The target is a phage protein.

Target sequence: MARYRKKPVEIEAVRWTEDEPMCKLVDFANGLVKLDDVDQEFTVYDRLHDTWVKFEYGDWILKGIQGEFYPCRNDVFESTYEAVDA

Starting minibinder sequence: QSAAERRLERLAASGLLDPLRQPEIRDAYREGLEQVERGEPGAKERFYERMSALRKEVLAEAEGSPERRRAVNALFLTMFNDAYQAYQAQQ

Every structure and binding outcome here comes from computational prediction, and none has been measured.

The first trial makes the change Phe80Met in the binder's fourth helix, where phenylalanine rests against Met22 and Cys23 of a target helix. Engineered into the starting design, which serves as the baseline, Phe80Met loosens predicted binding. Methionine reaches the same residues, so the flat, rigid ring probably fits this nonpolar surface better than a flexible chain does.

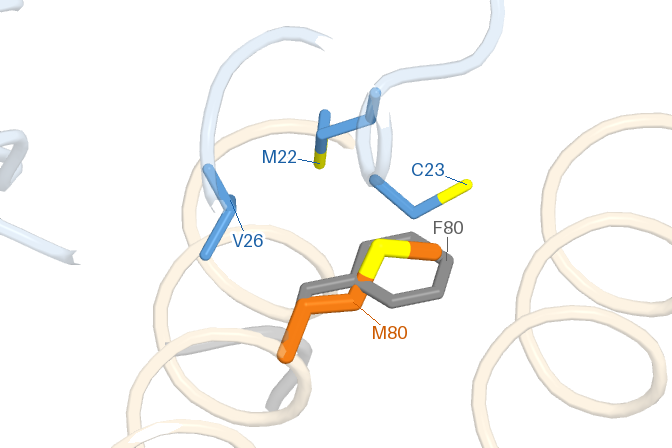
Phe80Met beside target Met22, Cys23 and Val26, with the old side chain in gray, the new one in orange and target residues in blue. Dashes in these pictures mark polar contacts in a single prediction; the text follows the consensus of the predictions, so the two can differ.

Leu59Ala shortens a side chain in the binder's third helix that only grazes target Glu18. Predicted affinity turns out essentially unchanged, and the baseline stands. Alanine makes no lasting contact. Binder Arg55 leaves target Met22 and replaces binder Arg69 in a salt bridge with Glu18, an exchange that may roughly balance.

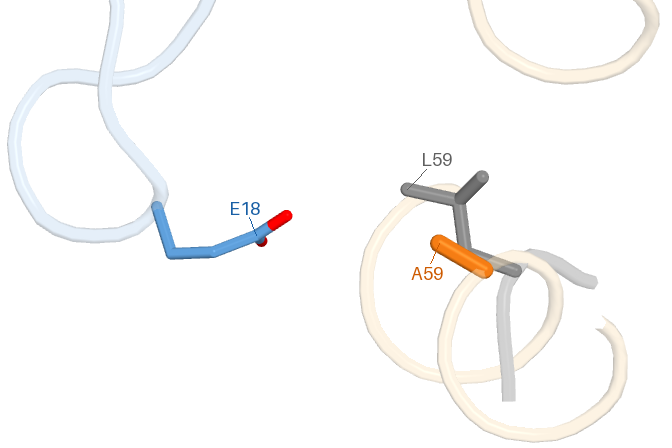
Leu59Ala near target Glu18.

Asn81Asp alters a fourth-helix residue whose amide hydrogen bonds to the backbone of target Gly31 and Val33. The computed affinity trails that of the baseline. Aspartate merely brushes Gly31. It cannot donate a hydrogen bond, and its charge is likely costly beside backbone carbonyls and nonpolar side chains.

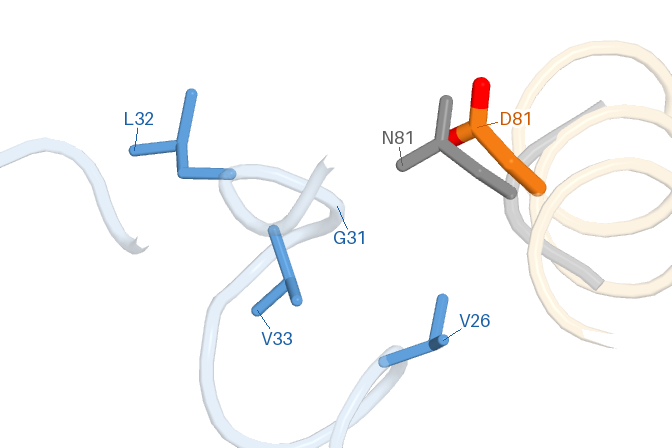
Asn81Asp with target Val26, Gly31, Leu32 and Val33.

Phe80Trp enlarges the binder's ring against target Met22 and Cys23. Introduced into the baseline, it greatly loosens predicted binding. Tryptophan keeps both partners, but binder Arg55 and Asn73 lose touch with Met22, and binder Arg69 loses its salt bridge to target Glu18. The larger ring appears to disturb the fit of its neighbors.

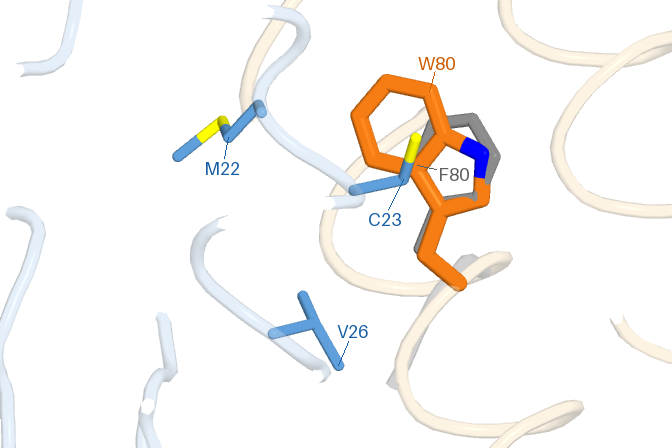
Phe80Trp with target Met22, Cys23 and Val26.

Tyr48Ile replaces a residue in the binder's third helix that lies against target Cys23 and Asp27 and hydrogen bonds to the latter. Modelled affinity turns out lower. Isoleucine retains only Cys23, presumably because it lacks both the reach and the hydroxyl needed to engage the aspartate.

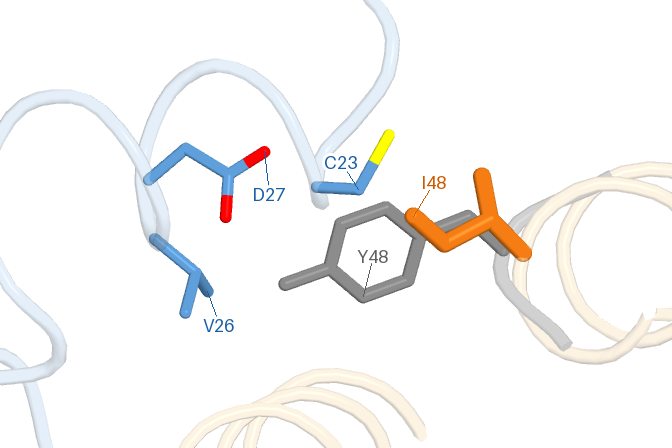
Tyr48Ile with target Cys23, Val26 and Asp27.

Phe80Ala removes the binder ring that covers target Met22 and Cys23. The expected affinity falls short of the baseline's. Alanine makes only glancing contact with target Met22 and Val26, and although binder Asn73 now leans on target Tyr57, that seems too little to repay the lost nonpolar burial.

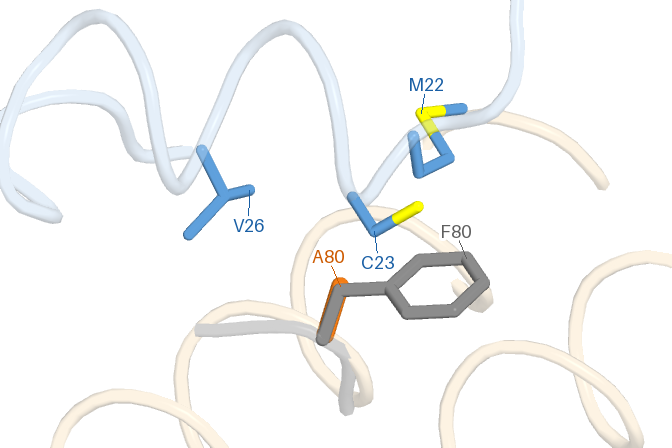
Phe80Ala with target Met22, Cys23 and Val26.

Phe80Ser puts a small polar group in place of the same ring over target Met22 and Cys23. Built into the baseline, it weakens predicted binding. Serine just skims target Met22 and Val26, and binder Asn73 slips off Met22. With smaller, larger and more flexible replacements all losing ground, the site seems to select for phenylalanine's size and shape.

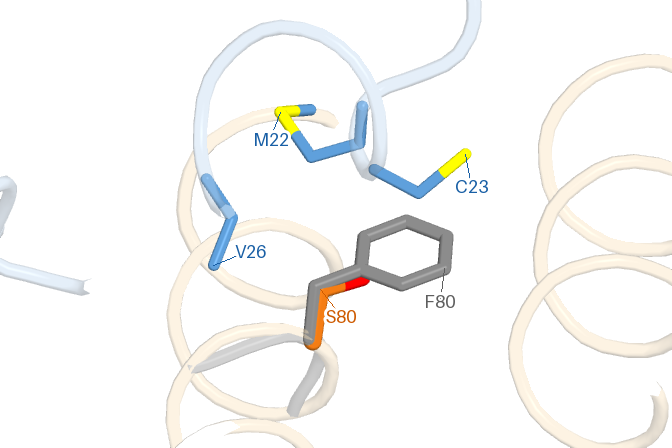
Phe80Ser with target Met22, Cys23 and Val26.

Ala74Gln lengthens a residue in the binder's fourth helix that touches Leu35 on a target strand. Predicted affinity turns out higher, and this design becomes the baseline. Glutamine keeps the Leu35 contact and adds a hydrogen bond to the backbone of target Gln40, while binder Leu77 and Thr78 also settle against Leu35. A long, flexible side chain probably suits this spot because its stem can lie along the leucine while its polar tip reaches the backbone.

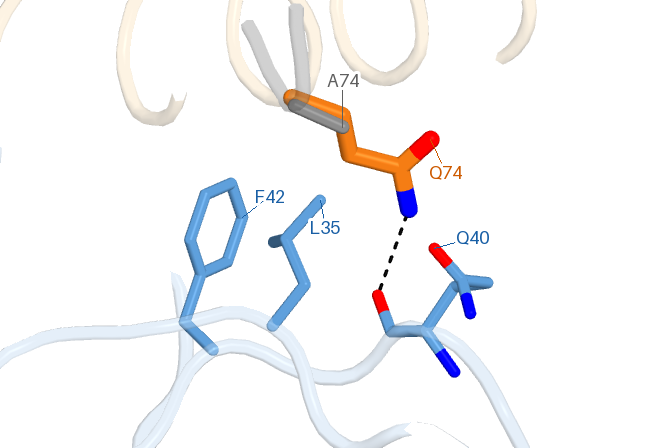
Ala74Gln with target Leu35, Gln40 and Phe42.

Gln74Asp exchanges that glutamine, with its hold on target Leu35 and the Gln40 backbone, for a short acid. The computed affinity falls far below the baseline's. Aspartate still touches Leu35 but loses the hydrogen bond, and binder Arg70 bonds to the Gln40 backbone instead. Binder Thr78 leaves Leu35, and binder Asn81 releases target Gly31. A negative charge held close to the leucine, with target Glu41 nearby, is a plausible liability.

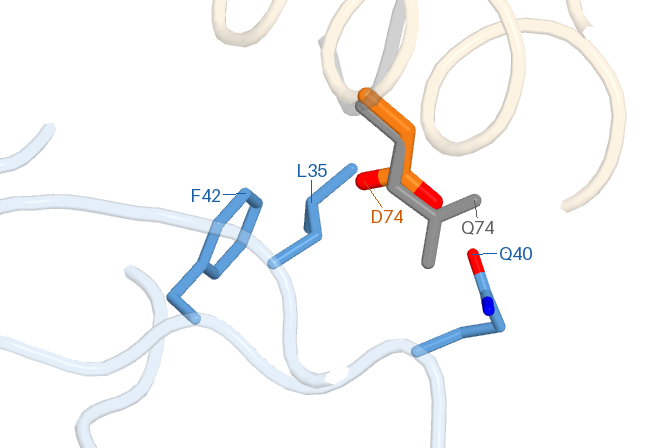
Gln74Asp with target Leu35, Gln40 and Phe42.

Gln85Met changes a residue farther along the binder's fourth helix that hydrogen bonds to the backbone of target Gly31. Placed in the baseline, it preserves predicted binding and is not carried forward. Methionine barely reaches Gly31, which suggests that the original bond adds little, as is common where water can compete.

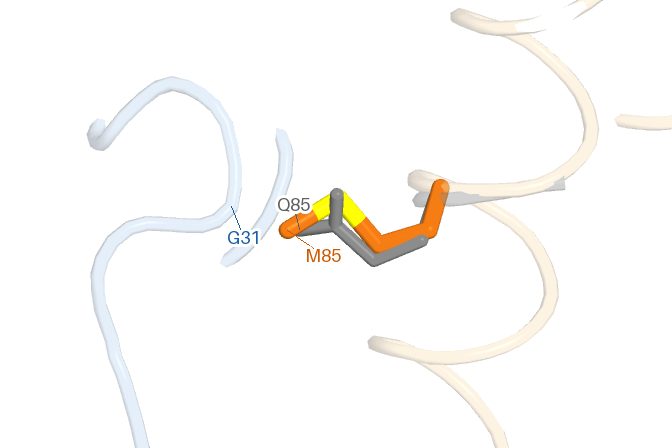
Gln85Met near target Gly31.

Gln74Lys puts a positive charge where the binder's glutamine meets target Leu35 and the Gln40 backbone. Modelled affinity turns out about the same, so glutamine stays. Lysine keeps both interactions, touches target Phe42 and forms a salt bridge with target Glu41. Binder Arg69 also rests against target Glu18, and binder Arg70 pairs with target Glu56. Lysine shares glutamine's flexible stem and donor tip, which may explain the tie; the added ion pairs perhaps only repay the cost of shedding water.

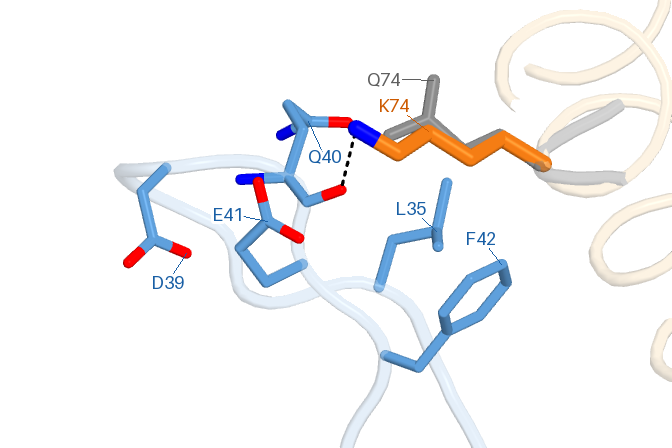
Gln74Lys with target Leu35, Asp39, Gln40, Glu41 and Phe42.

Asn73Arg replaces a fourth-helix residue that, in this baseline, sits against target Trp16 and Met22. The expected affinity roughly equals the baseline's, and the change is set aside. Arginine lies along target Trp16, Phe42 and Tyr57 and forms a salt bridge with Glu18. Binder Arg70 gains target Glu56, and binder Tyr84 bonds to the target Asn30 backbone. However, Arg73 and binder Arg55 are off Met22, binder Thr78 leaves target Leu35, and binder Asn81 releases target Gly31. Gains and losses apparently cancel.

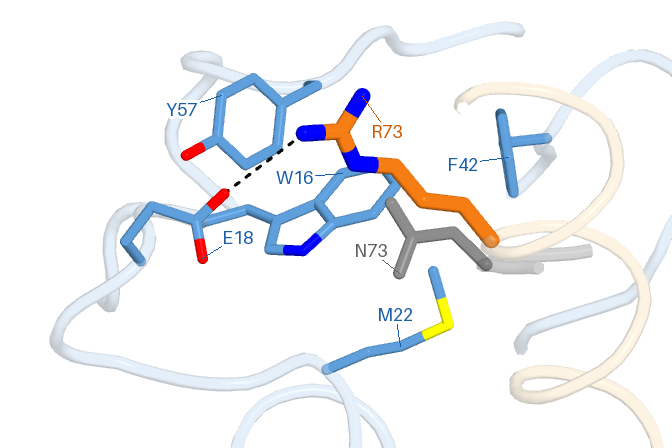
Asn73Arg with target Trp16, Glu18, Met22, Phe42 and Tyr57.

Gln74His sets a ring where the binder's glutamine contacts target Leu35 and the Gln40 backbone. Engineered into the baseline, it sharply loosens predicted binding. Histidine keeps both interactions and also presses against Gln40, while binder Thr78 loses Leu35 and binder Asn81 loses target Gly31. Those same losses were tolerated with Asn73Arg, so the contacts do not explain the drop well. The hydrogen bond is evidently not enough, and a rigid ring may make it only with strain.

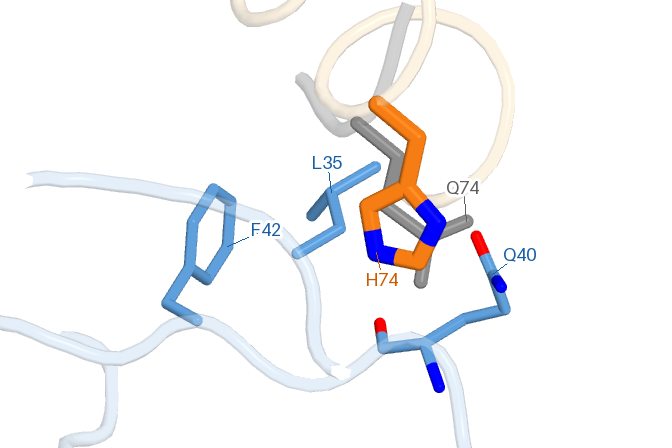
Gln74His with target Leu35, Gln40 and Phe42.

Arg70Tyr replaces a residue in the binder's fourth helix that forms a salt bridge with target Glu41. Computed affinity turns out unchanged, leaving the baseline in place. Tyrosine rests on target Phe42 instead, and binder Tyr84 loses contact with target Asp27. Aromatic contact seems to be worth about as much here as the ion pair.

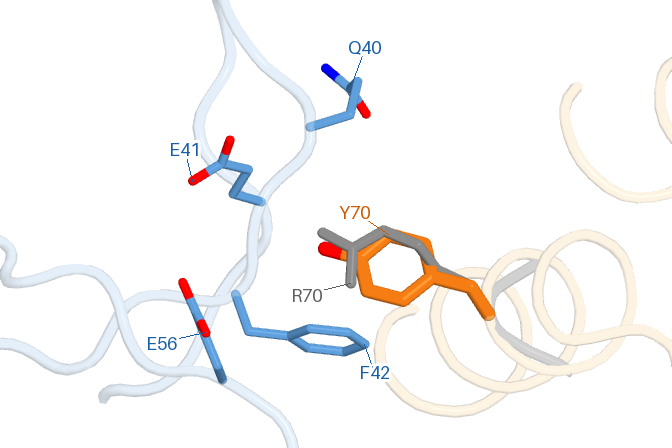
Arg70Tyr with target Gln40, Glu41, Phe42 and Glu56.

Arg69His alters the neighboring binder residue, which forms a salt bridge with Glu18 in a target loop. The predicted affinity is about level with the baseline's, so arginine remains. Histidine lies against target Tyr57. Binder Asn73 gains target Phe42 and binder Tyr84 bonds to the target Asn30 backbone, while binder Arg55 leaves target Met22. As with Leu59Ala, the salt bridge from position 69 appears replaceable.

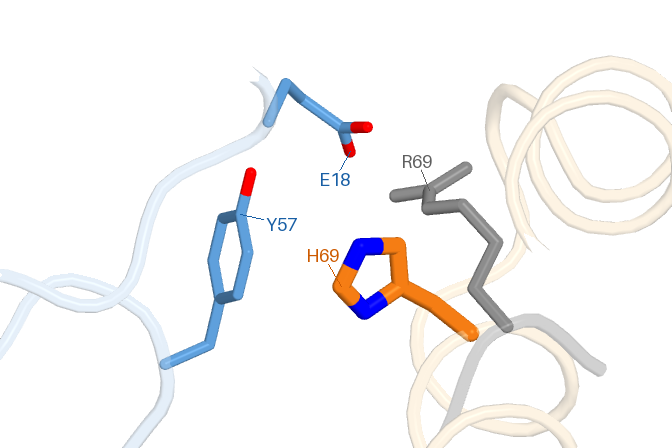
Arg69His with target Glu18 and Tyr57.

Asn81His swaps the binder amide that bonds to the backbone of target Gly31 and Val33 for a ring. Introduced into the baseline, it preserves predicted binding and is not kept. Histidine only brushes those residues, binder Leu77 loses Val33, and binder Tyr84 loses target Asp27. Since the hydrogen bonds can go without a net penalty, aspartate's earlier setback probably owed more to its charge.

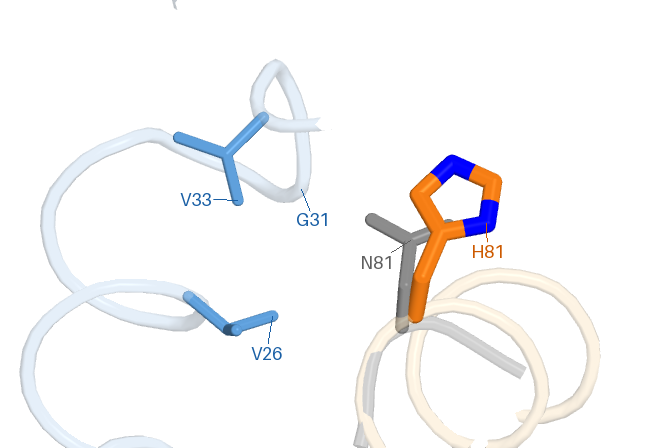
Asn81His with target Val26, Gly31 and Val33.

Lys44Asn replaces a residue in the binder's third helix that forms a salt bridge with target Asp27. Modelled affinity turns out much lower. Asparagine makes no sustained contact, and binder Tyr48 no longer lies against Asp27. Binder Thr78 loses target Leu35 and binder Asn81 loses target Gly31, although binder Tyr84 gains a bond to the target Asn30 backbone. The lysine's charge likely compensates an aspartate partly covered by the binder's tyrosines, making this ion pair unusually valuable.

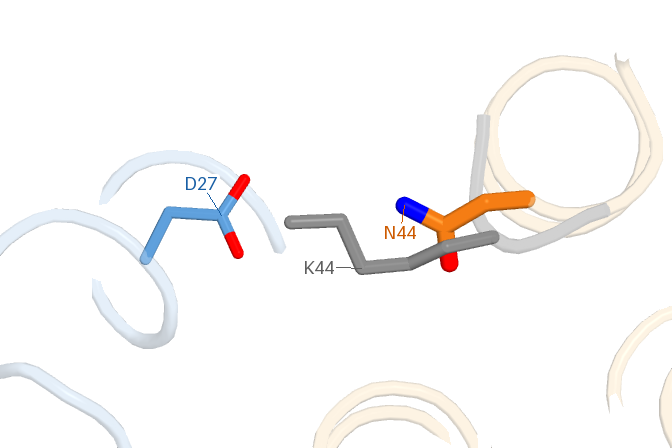
Lys44Asn near target Asp27.

Asn81Val puts a small, branched hydrocarbon in place of the binder amide bonded to the backbone of target Gly31 and Val33. The predicted affinity exceeds that of the baseline, and the change is kept. Valine gives up the hydrogen bonds and nestles against target Val26 and Val33. Binder Leu77 loses Val33, while binder Arg70 gains a salt bridge with target Glu56. Covering the target's valines with a compact nonpolar group probably pays better than bonding to the adjacent backbone.

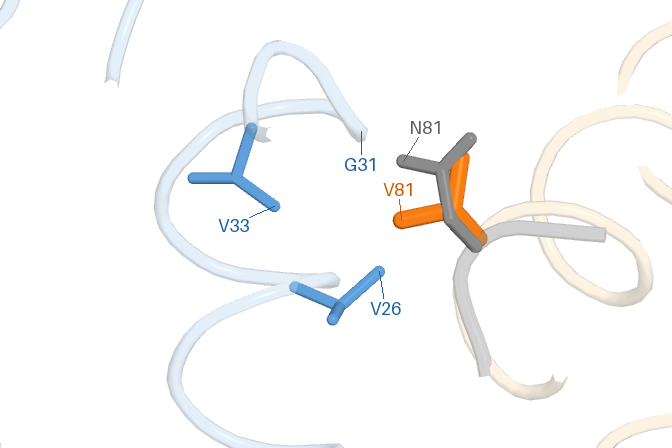
Asn81Val with target Val26, Gly31 and Val33.

The best design overall carries Ala74Gln and Asn81Val. It is predicted to bind far better than the starting design, with a confidently modelled interface.

Final sequence: QSAAERRLERLAASGLLDPLRQPEIRDAYREGLEQVERGEPGAKERFYERMSALRKEVLAEAEGSPERRRAVNQLFLTMFVDAYQAYQAQQ

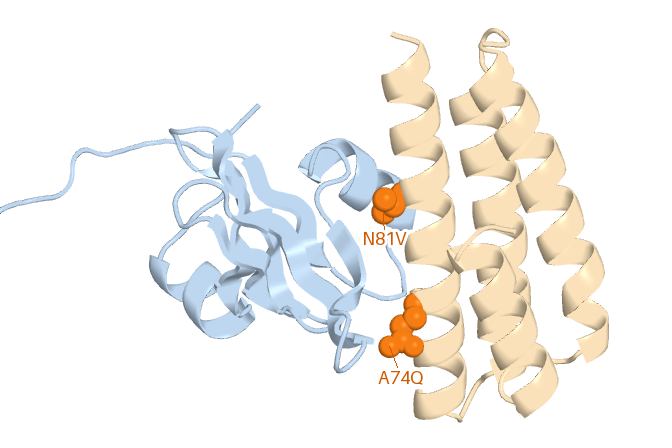
The final complex, with the target in pale blue, the binder in pale orange and the side chains that differ from the start as orange spheres.

Against this target, the predictions favor a closely fitted nonpolar face on the binder's fourth helix. Phenylalanine at binder position 80 covers target Met22 and Cys23, and a compact hydrophobic residue at 81 meets target Val26 and Val33. Binder Leu77 and Tyr84, which were not varied, extend this face toward target Leu35 and Phe42 on one side and Asn30 and Gly31 on the other. Binder position 74 does best with a long, flexible hydrogen bond donor, glutamine or lysine, that can cross target Leu35 to the Gln40 backbone. From the third helix, the binder's positively charged Lys44 and the ring and hydroxyl of Tyr48 are favored around target Asp27.

Binder positions 59, 69, 70, 73 and 85 each tolerate the substitution tried, and additional salt bridges do not reliably raise predicted affinity. The changes to avoid are aspartate at binder position 74 or 81, histidine at 74, shrinking, enlarging or opening the ring at 80, and removing the groups at 44 and 48 that engage target Asp27.